# Reshaping a nanobody against a HesB-like selenoprotein

A leucine on one strand of the target, a HesB-like selenoprotein from Clostridium, meets the starting nanobody in two ways, through side-chain packing and a backbone hydrogen bond. Neighbouring strands, loops and a helix complete the site.

Target: MSFMQVSDEAYEEFKSFLVNTNMQDFNLRITYLGRNCKEVTFNLDYGVKGDNDVSEQVKDITFIIDKEALEEFEGFTILSNNENKGQGLELKAVKVPESPCTVCPGC

Starting nanobody: EVQLVESGGGVVQPGGSLRLSCAASGFTFPPLFMYWYRQAAGIERELIASISSGGSTNYVDSVKGRFTISRDNSENTMYLQMNSLRAEDTGLYYCAAIAPRGNGFYLEPKYWGQGTLVTVSS

Predicted complex (target, then binder):
Amino acid sequence: MSFMQVSDEAYEEFKSFLVNTNMQDFNLRITYLGRNCKEVTFNLDYGVKGDNDVSEQVKDITFIIDKEALEEFEGFTILSNNENKGQGLELKAVKVPESPCTVCPGC
Amino acid sequence: EVQLVESGGGVVQPGGSLRLSCAASGFTFPPLFMYWYRQAAGIERELIASISSGGSTNYVDSVKGRFTISRDNSENTMYLQMNSLRAEDTGLYYCAAIAPRGNGFYLEPKYWGQGTLVTVSS
């Protein structure tokens, strides 16, 4: 079962993002960096698959996440601008774990 | 409130060097991507360099080998070292950053500084 949900339209926009930021390598790791009450933050950077990783190729792009990220977030979706109702290209987790915070600024 | 403030612009002779800084404040986590853009008079703003929070860098061909982007996540500051400056490097230099959104992030810059002017002139 794949962990990346990327339509053809979203792929084209994401590929344009990579090209426009002059990324030289399309082996990309998504890494969990942390969270606050409102936001979950991920890194997107070059990566190499190791033993604790899973990977999926979407056309000419390879996505890499560790197995714990697959269990916790269930994968990632890239939404095109149109799929995101005009709000812009977005990369997001499929599932977000329940926040441990009891106090949240601007909740 | 998120703010990006550039500094370090000025007048320099061809072949000279400048170092630009971008002080970022108001972020809970270091921005995933930060960018330098430049805008010459009458031309659209163009990306020249990018850097991830992990330190991976990318450059457009016109500045490759002459400019170096770096960042210090502990001070939330990004830099652009510009060497071997040419007249065509003249312009307004902006820093930019992408923004988080809920359980993800946007993949385009959403925060921008006001710019710092670089003039390369003999």

Nothing here is measured; all structures and binding effects are a model's predictions. Numbering runs sequentially along each chain, without an antibody scheme. Every replacement is made in the nanobody, on the best design so far, called the current lead.

## Design 1

Q: What would you expect G102→M, N103→K and L107→M to do to binding?

A: Probably weaken it greatly. In the lead's CDR3, G102 and N103 hydrogen-bond to the backbone of target V40 and A93, while L107 rests against target F14, F17, L89 and L91. The variant has no reliable pose, and no single replacement can be blamed.

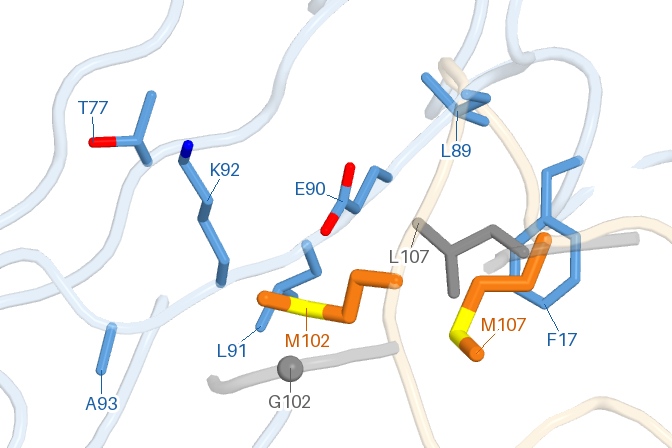
L107→M and G102→M overlaid on the lead's pose near target F17, L89 and L91, with old side chains gray, new ones orange and target residues blue. Each close-up shows one of several predicted models, with close polar atoms joined by dashes; a bond that most other predictions lack is treated as absent in the text.

## Design 2

Q: If I introduce G102→Y and G104→V, does predicted binding go down?

A: Yes, it drops steeply. Both glycines lie near target V40, and the variant cannot be placed with confidence. This stretch of CDR3 may need glycine's small size or backbone freedom.

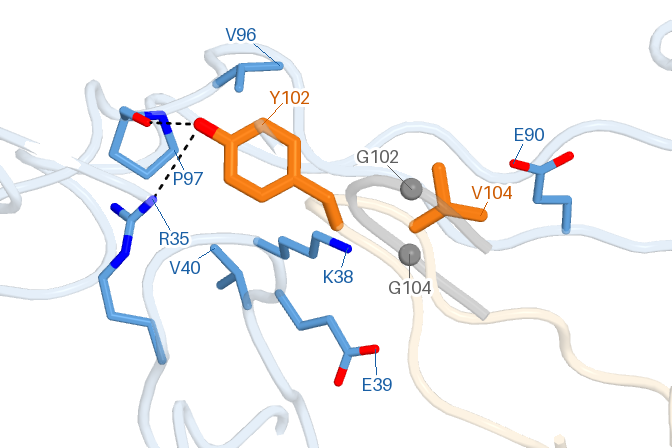
G102→Y and G104→V near target K38, E39 and V40.

## Design 3

Q: Is S50→A with L107→K a predicted improvement over the current lead?

A: No, it is a long step backward. Alanine lacks the hydroxyl that CDR2's S50 offers the backbone of target T21, and lysine brings charge to a hydrophobic patch. Either could matter, but the pose is uncertain.

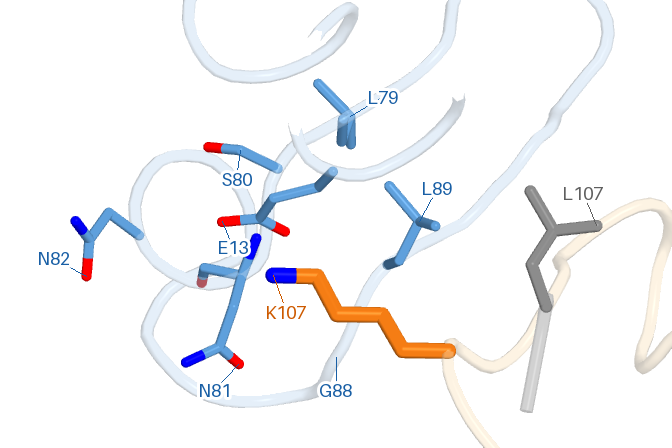
L107→K overlaid on the lead's pose near target E13, G88 and L89.

## Design 4

Q: Are F105→I and K110→R predicted to strengthen or weaken binding?

A: Predicted to strengthen it greatly, and both carry forward. In CDR3, I105 keeps phenylalanine's packing against target F42 and L91 and its backbone bond to L91. R110 hydrogen-bonds to the backbone of target Q87, which lysine only grazed. Isoleucine's preference for strands or arginine's reach could be responsible.

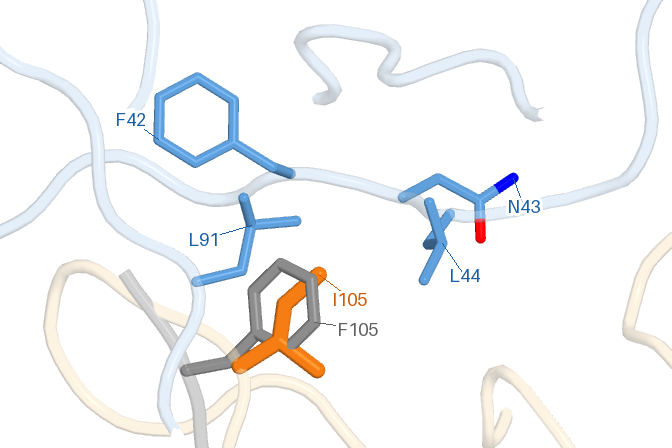
F105→I beside target F42, L44 and L91.

## Design 5

Q: What is the predicted effect of F33→R and S56→E?

A: Positive, so this becomes the current lead. In CDR1, position 33 trades packing against target M23 and L44 for a salt bridge with target D45. In CDR2, E56 leans on target Y46 as serine did. The new charge pair may help, although binder S52 and S53 each lose a hydrogen bond.

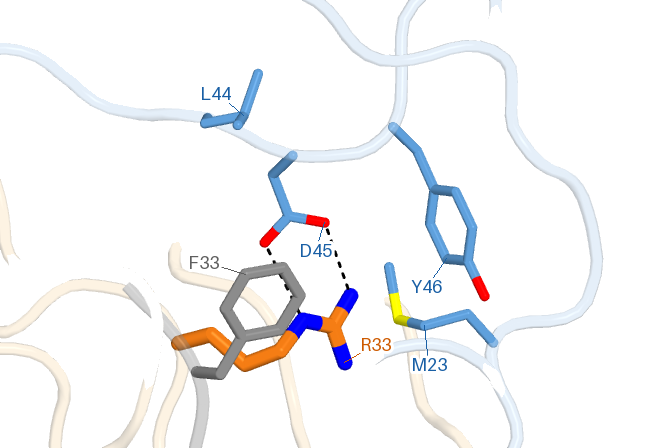
F33→R beside target M23, L44 and D45.

## Design 6

Q: What would you expect from R33→F with P100→A?

A: Probably weaker binding. F33 packs against target M23 and Y46 but gives up the salt bridge, a possible cost. In CDR3, A100 only brushes the target, much as proline did.

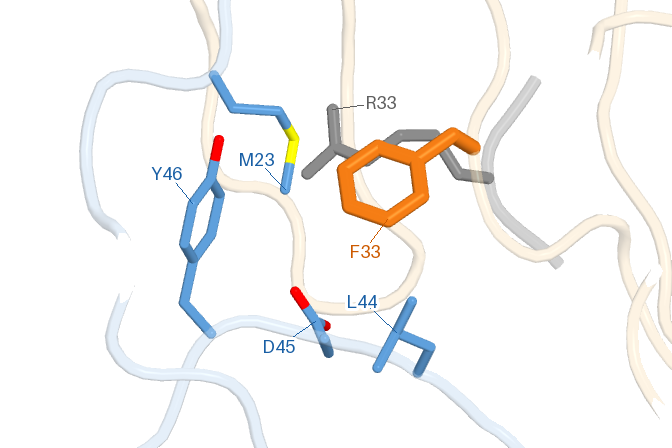
R33→F beside target M23, D45 and Y46.

## Design 7

Q: If I introduce P100→A and Y106→R, does predicted binding fall?

A: Yes, sharply. Yet A100 now packs against target T41, and R106 replaces tyrosine's glancing contacts with a salt bridge to target E90 and a bond to the Q87 backbone. Binder Y35 and E108 lose their packing against target F17 and L89, respectively, but the contacts do not readily explain so large a fall.

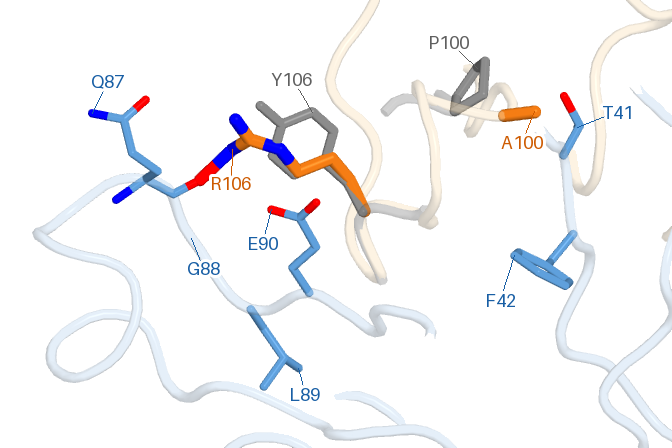
Y106→R and P100→A near target T41, Q87 and E90.

## Design 8

Q: Do L32→R, P100→R and L107→Y improve on the current lead?

A: No, they are a large predicted setback. In the lead, CDR1's L32 touches target N43, P100 skims target T41, and L107 fills the hydrophobic patch. Three larger side chains may crowd the interface, though no dependable pose confirms it.

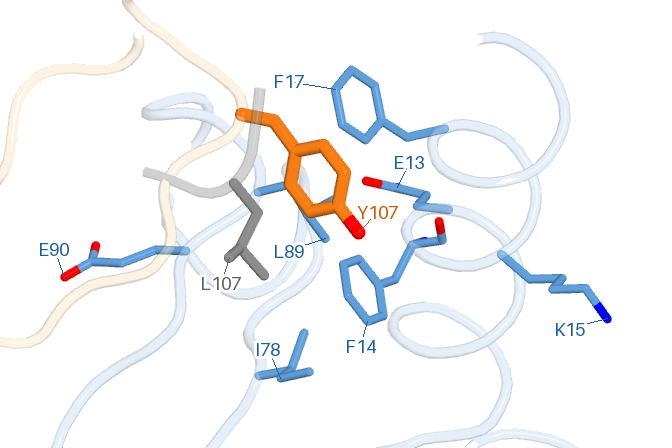
L107→Y overlaid on the lead's pose near target F14, F17 and L89.

## Design 9

Q: Should I105→L with L107→V strengthen or weaken binding?

A: Neither; predicted binding stays about the same, and the lead stands. L105 shifts its packing from target F42 toward L44, while the smaller V107 touches fewer residues but retains target F14 and L89. Both keep their backbone bonds to the target strand, which may explain the tolerance.

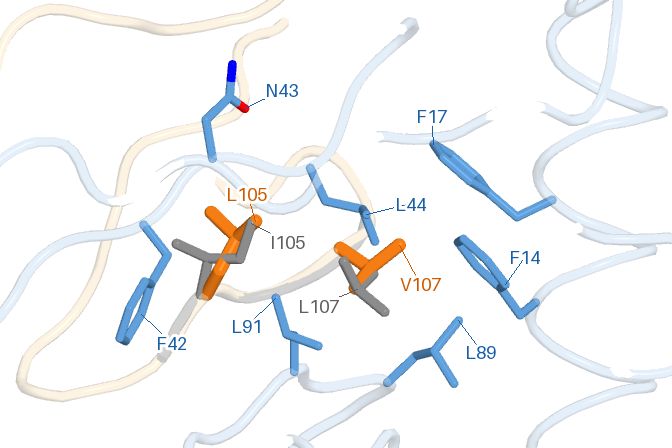
L107→V and I105→L near target F14, L44, L89 and L91.

## Design 10

Q: What is the computed effect of Y59→F and R101→K?

A: Neutral, and neither is kept. CDR2's position 59 bonds to target N22 through its backbone, which needs no side-chain hydroxyl. In CDR3, K101 preserves the salt bridge with target E90 and adds a bond to Q87, so either positive residue seems to serve.

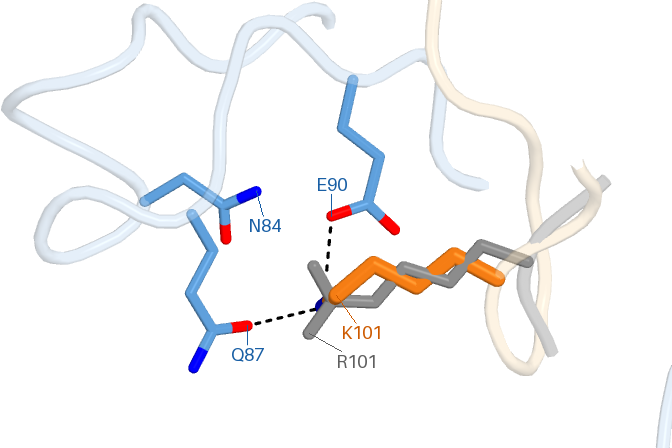
R101→K beside target N84, Q87 and E90.

## Design 11

Q: What would you expect R33→F, P100→A and Y106→R to do together?

A: Probably strengthen binding, and all three enter the current lead. F33 exchanges the salt bridge for packing against target M23, D45 and Y46, and binder S52 regains its bond to D45. Positions 100 and 106 make only light contact before and after.

The same replacements fared worse as pairs in designs 6 and 7. The contacts do not explain the reversal, so credit belongs only to the combination.

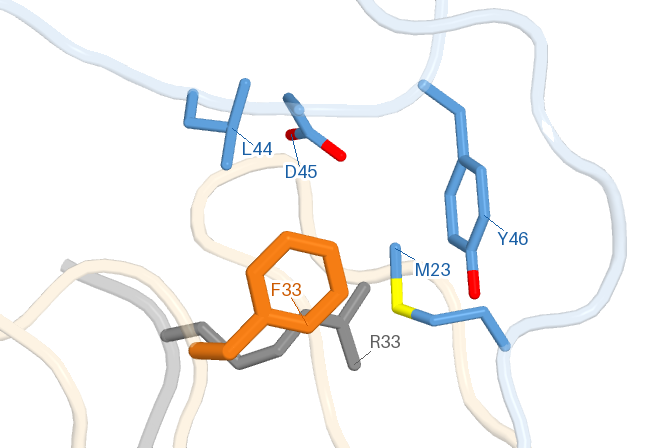
R33→F beside target M23, D45 and Y46.

## Design 12

Q: If I introduce N103→L and L107→T, does modelled binding go down?

A: Yes, a long way. Leucine cannot reproduce N103's side-chain bond to the backbone of target V40, and threonine offers less hydrophobic surface to target F14, F17 and L89. Without a trustworthy pose, both explanations are tentative.

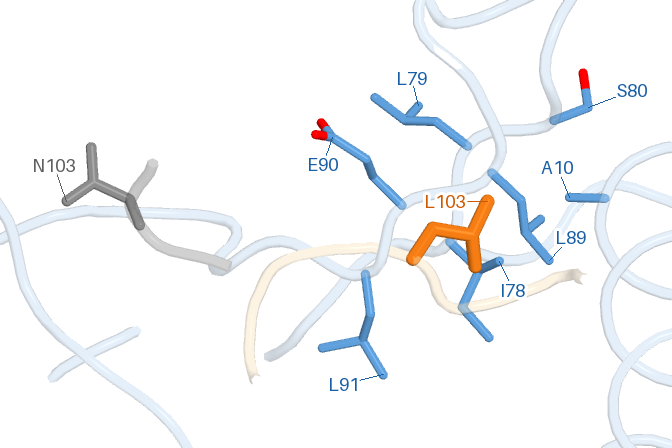
N103→L overlaid on the lead's pose, with target I78, L89 and L91.

## Design 13

Q: Is L32→Y with L107→W an improvement over the current lead?

A: No, it is predicted to be far worse. Bulky rings replace the leucines that meet target N43 and the patch around F14. They may not fit, and the model finds no convincing arrangement.

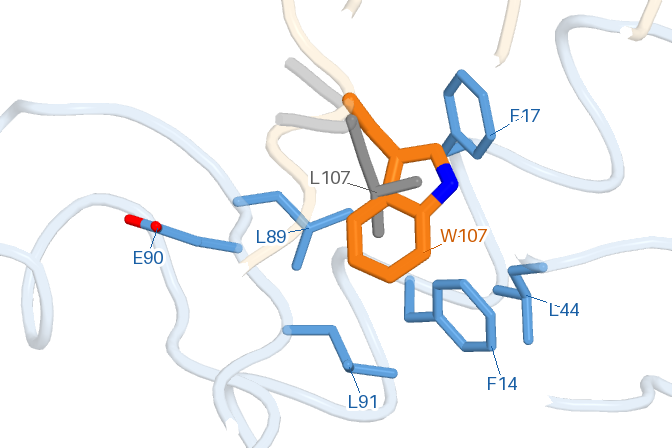
L107→W near target F14, F17 and L89.

## Design 14

Q: Are L107→V and E108→D predicted to strengthen or weaken binding?

A: Predicted to weaken it greatly. V107 retains leucine's contacts, but the shorter D108 loses glutamate's packing against target F17 and its backbone bond to target L89. Binder R110 also leaves target T21. Valine was tolerated in design 9, so suspicion falls on D108, although the backgrounds differ.

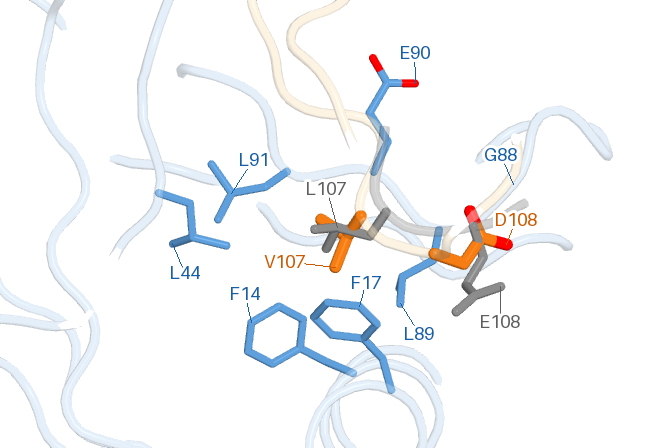
L107→V and E108→D near target F14, F17 and L89.

## Design 15

Q: What is the predicted effect of F29→Q, S53→A and G104→H?

A: Strongly negative. In CDR1, Q29 loses phenylalanine's packing against target L33 and T41. In CDR2, A53 loses serine's hydrogen bonds to target N43 and D45. H104 gains packing against target E90 and K92, apparently without making up the difference.

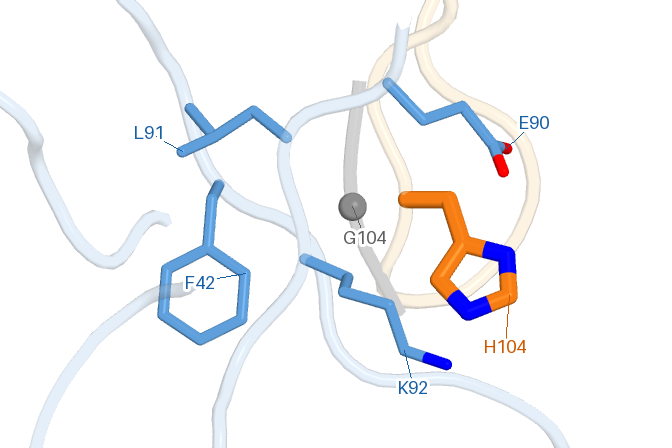
G104→H beside target F42, E90 and K92.

## Design 16

Q: What would you expect N58→D and R106→E to do?

A: Probably weaken binding severely. CDR2's N58 bonds to the backbone of target N22 and touches Q24, while R106 lies near target E90. Aspartate cannot donate a hydrogen bond as asparagine does, and glutamate may repel E90, but the variant's pose is unresolved.

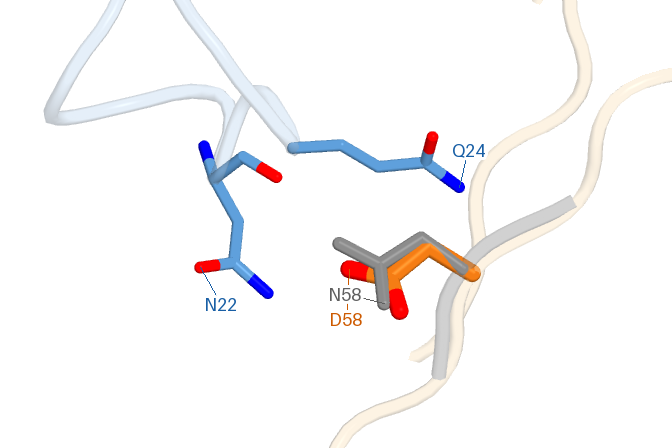
N58→D overlaid on the lead's pose beside target N22 and Q24.

## Design 17

Q: If I introduce F33→Y and L107→I, does predicted binding drop?

A: Yes, heavily. Tyrosine adds a hydroxyl where F33 meets target M23, D45 and Y46, and isoleucine moves a branch point beside target F14 and F17. Even these modest changes leave no reliable pose, suggesting a close fit at one or both positions.

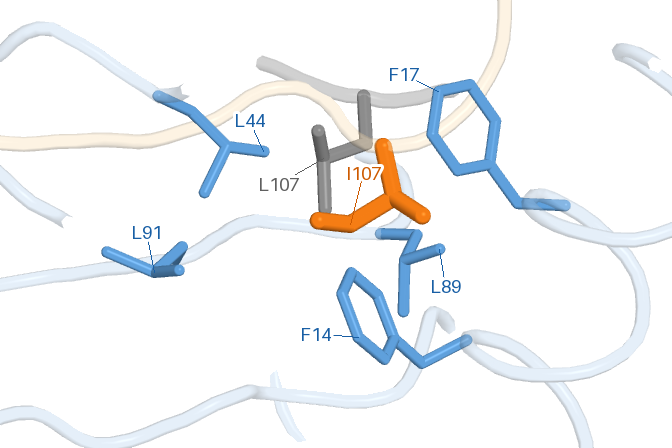
L107→I overlaid on the lead's pose near target F14, F17 and L89.

## Design 18

Q: Does F33→N with A100→P improve on the current lead?

A: No, it is a major predicted step backward. Asparagine removes the ring that packs against target M23 and Y46, while proline restricts the backbone near target T41. Earlier leads accommodated that proline, so lost packing is a plausible cause, but the pose is too uncertain to tell.

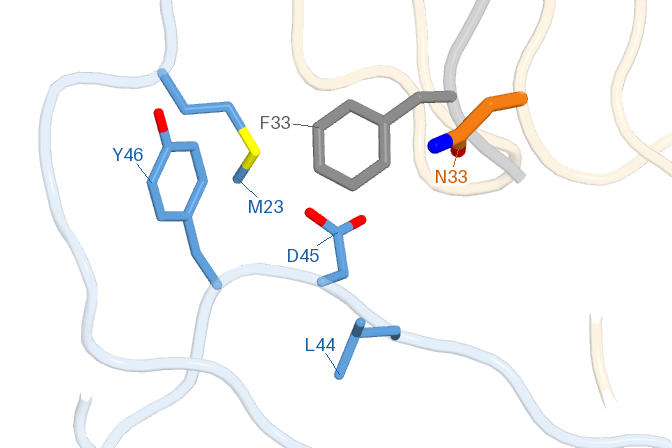
F33→N near target M23, D45 and Y46.

## What this target wants

The best design overall is design 11: EVQLVESGGGVVQPGGSLRLSCAASGFTFPPLFMYWYRQAAGIERELIASISSGGETNYVDSVKGRFTISRDNSENTMYLQMNSLRAEDTGLYYCAAIAARGNGIRLEPRYWGQGTLVTVSS

It carries S56→E, P100→A, F105→I, Y106→R and K110→R, with position 33 back at phenylalanine. Its modelled interface is confident, and it is predicted to bind far better than the start.

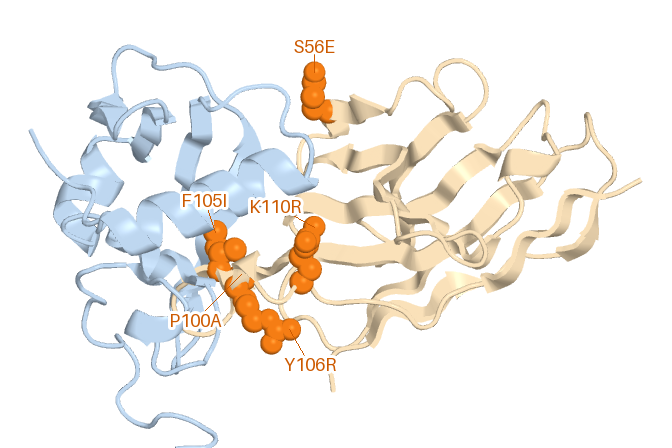
The final complex, with the target pale blue, the binder pale orange and side chains that differ from the start as orange spheres.

The predictions favor a CDR3 whose backbone pairs with target L89, L91 and A93, supported by binder N103, E108 and an aliphatic residue at 105. Leucine at 107 suits target F14, F17 and L89. Only valine ever replaces it in a design that holds level, though every alternative comes with other replacements. A positive residue at 101 complements target E90.

In CDR1 and CDR2, the predictions favor hydrophobic packing from F29, L32 and F33, with hydrogen bonds from S52, S53 and N58. Arginine at 33 is a context-dependent alternative that pairs with target D45.

They disfavor designs that enlarge glycines 102 or 104, put charged, polar or aromatic residues at 107, shorten E108, or make 58 and 106 acidic together. They also favor judging combinations whole, since added contacts do not always improve predicted binding.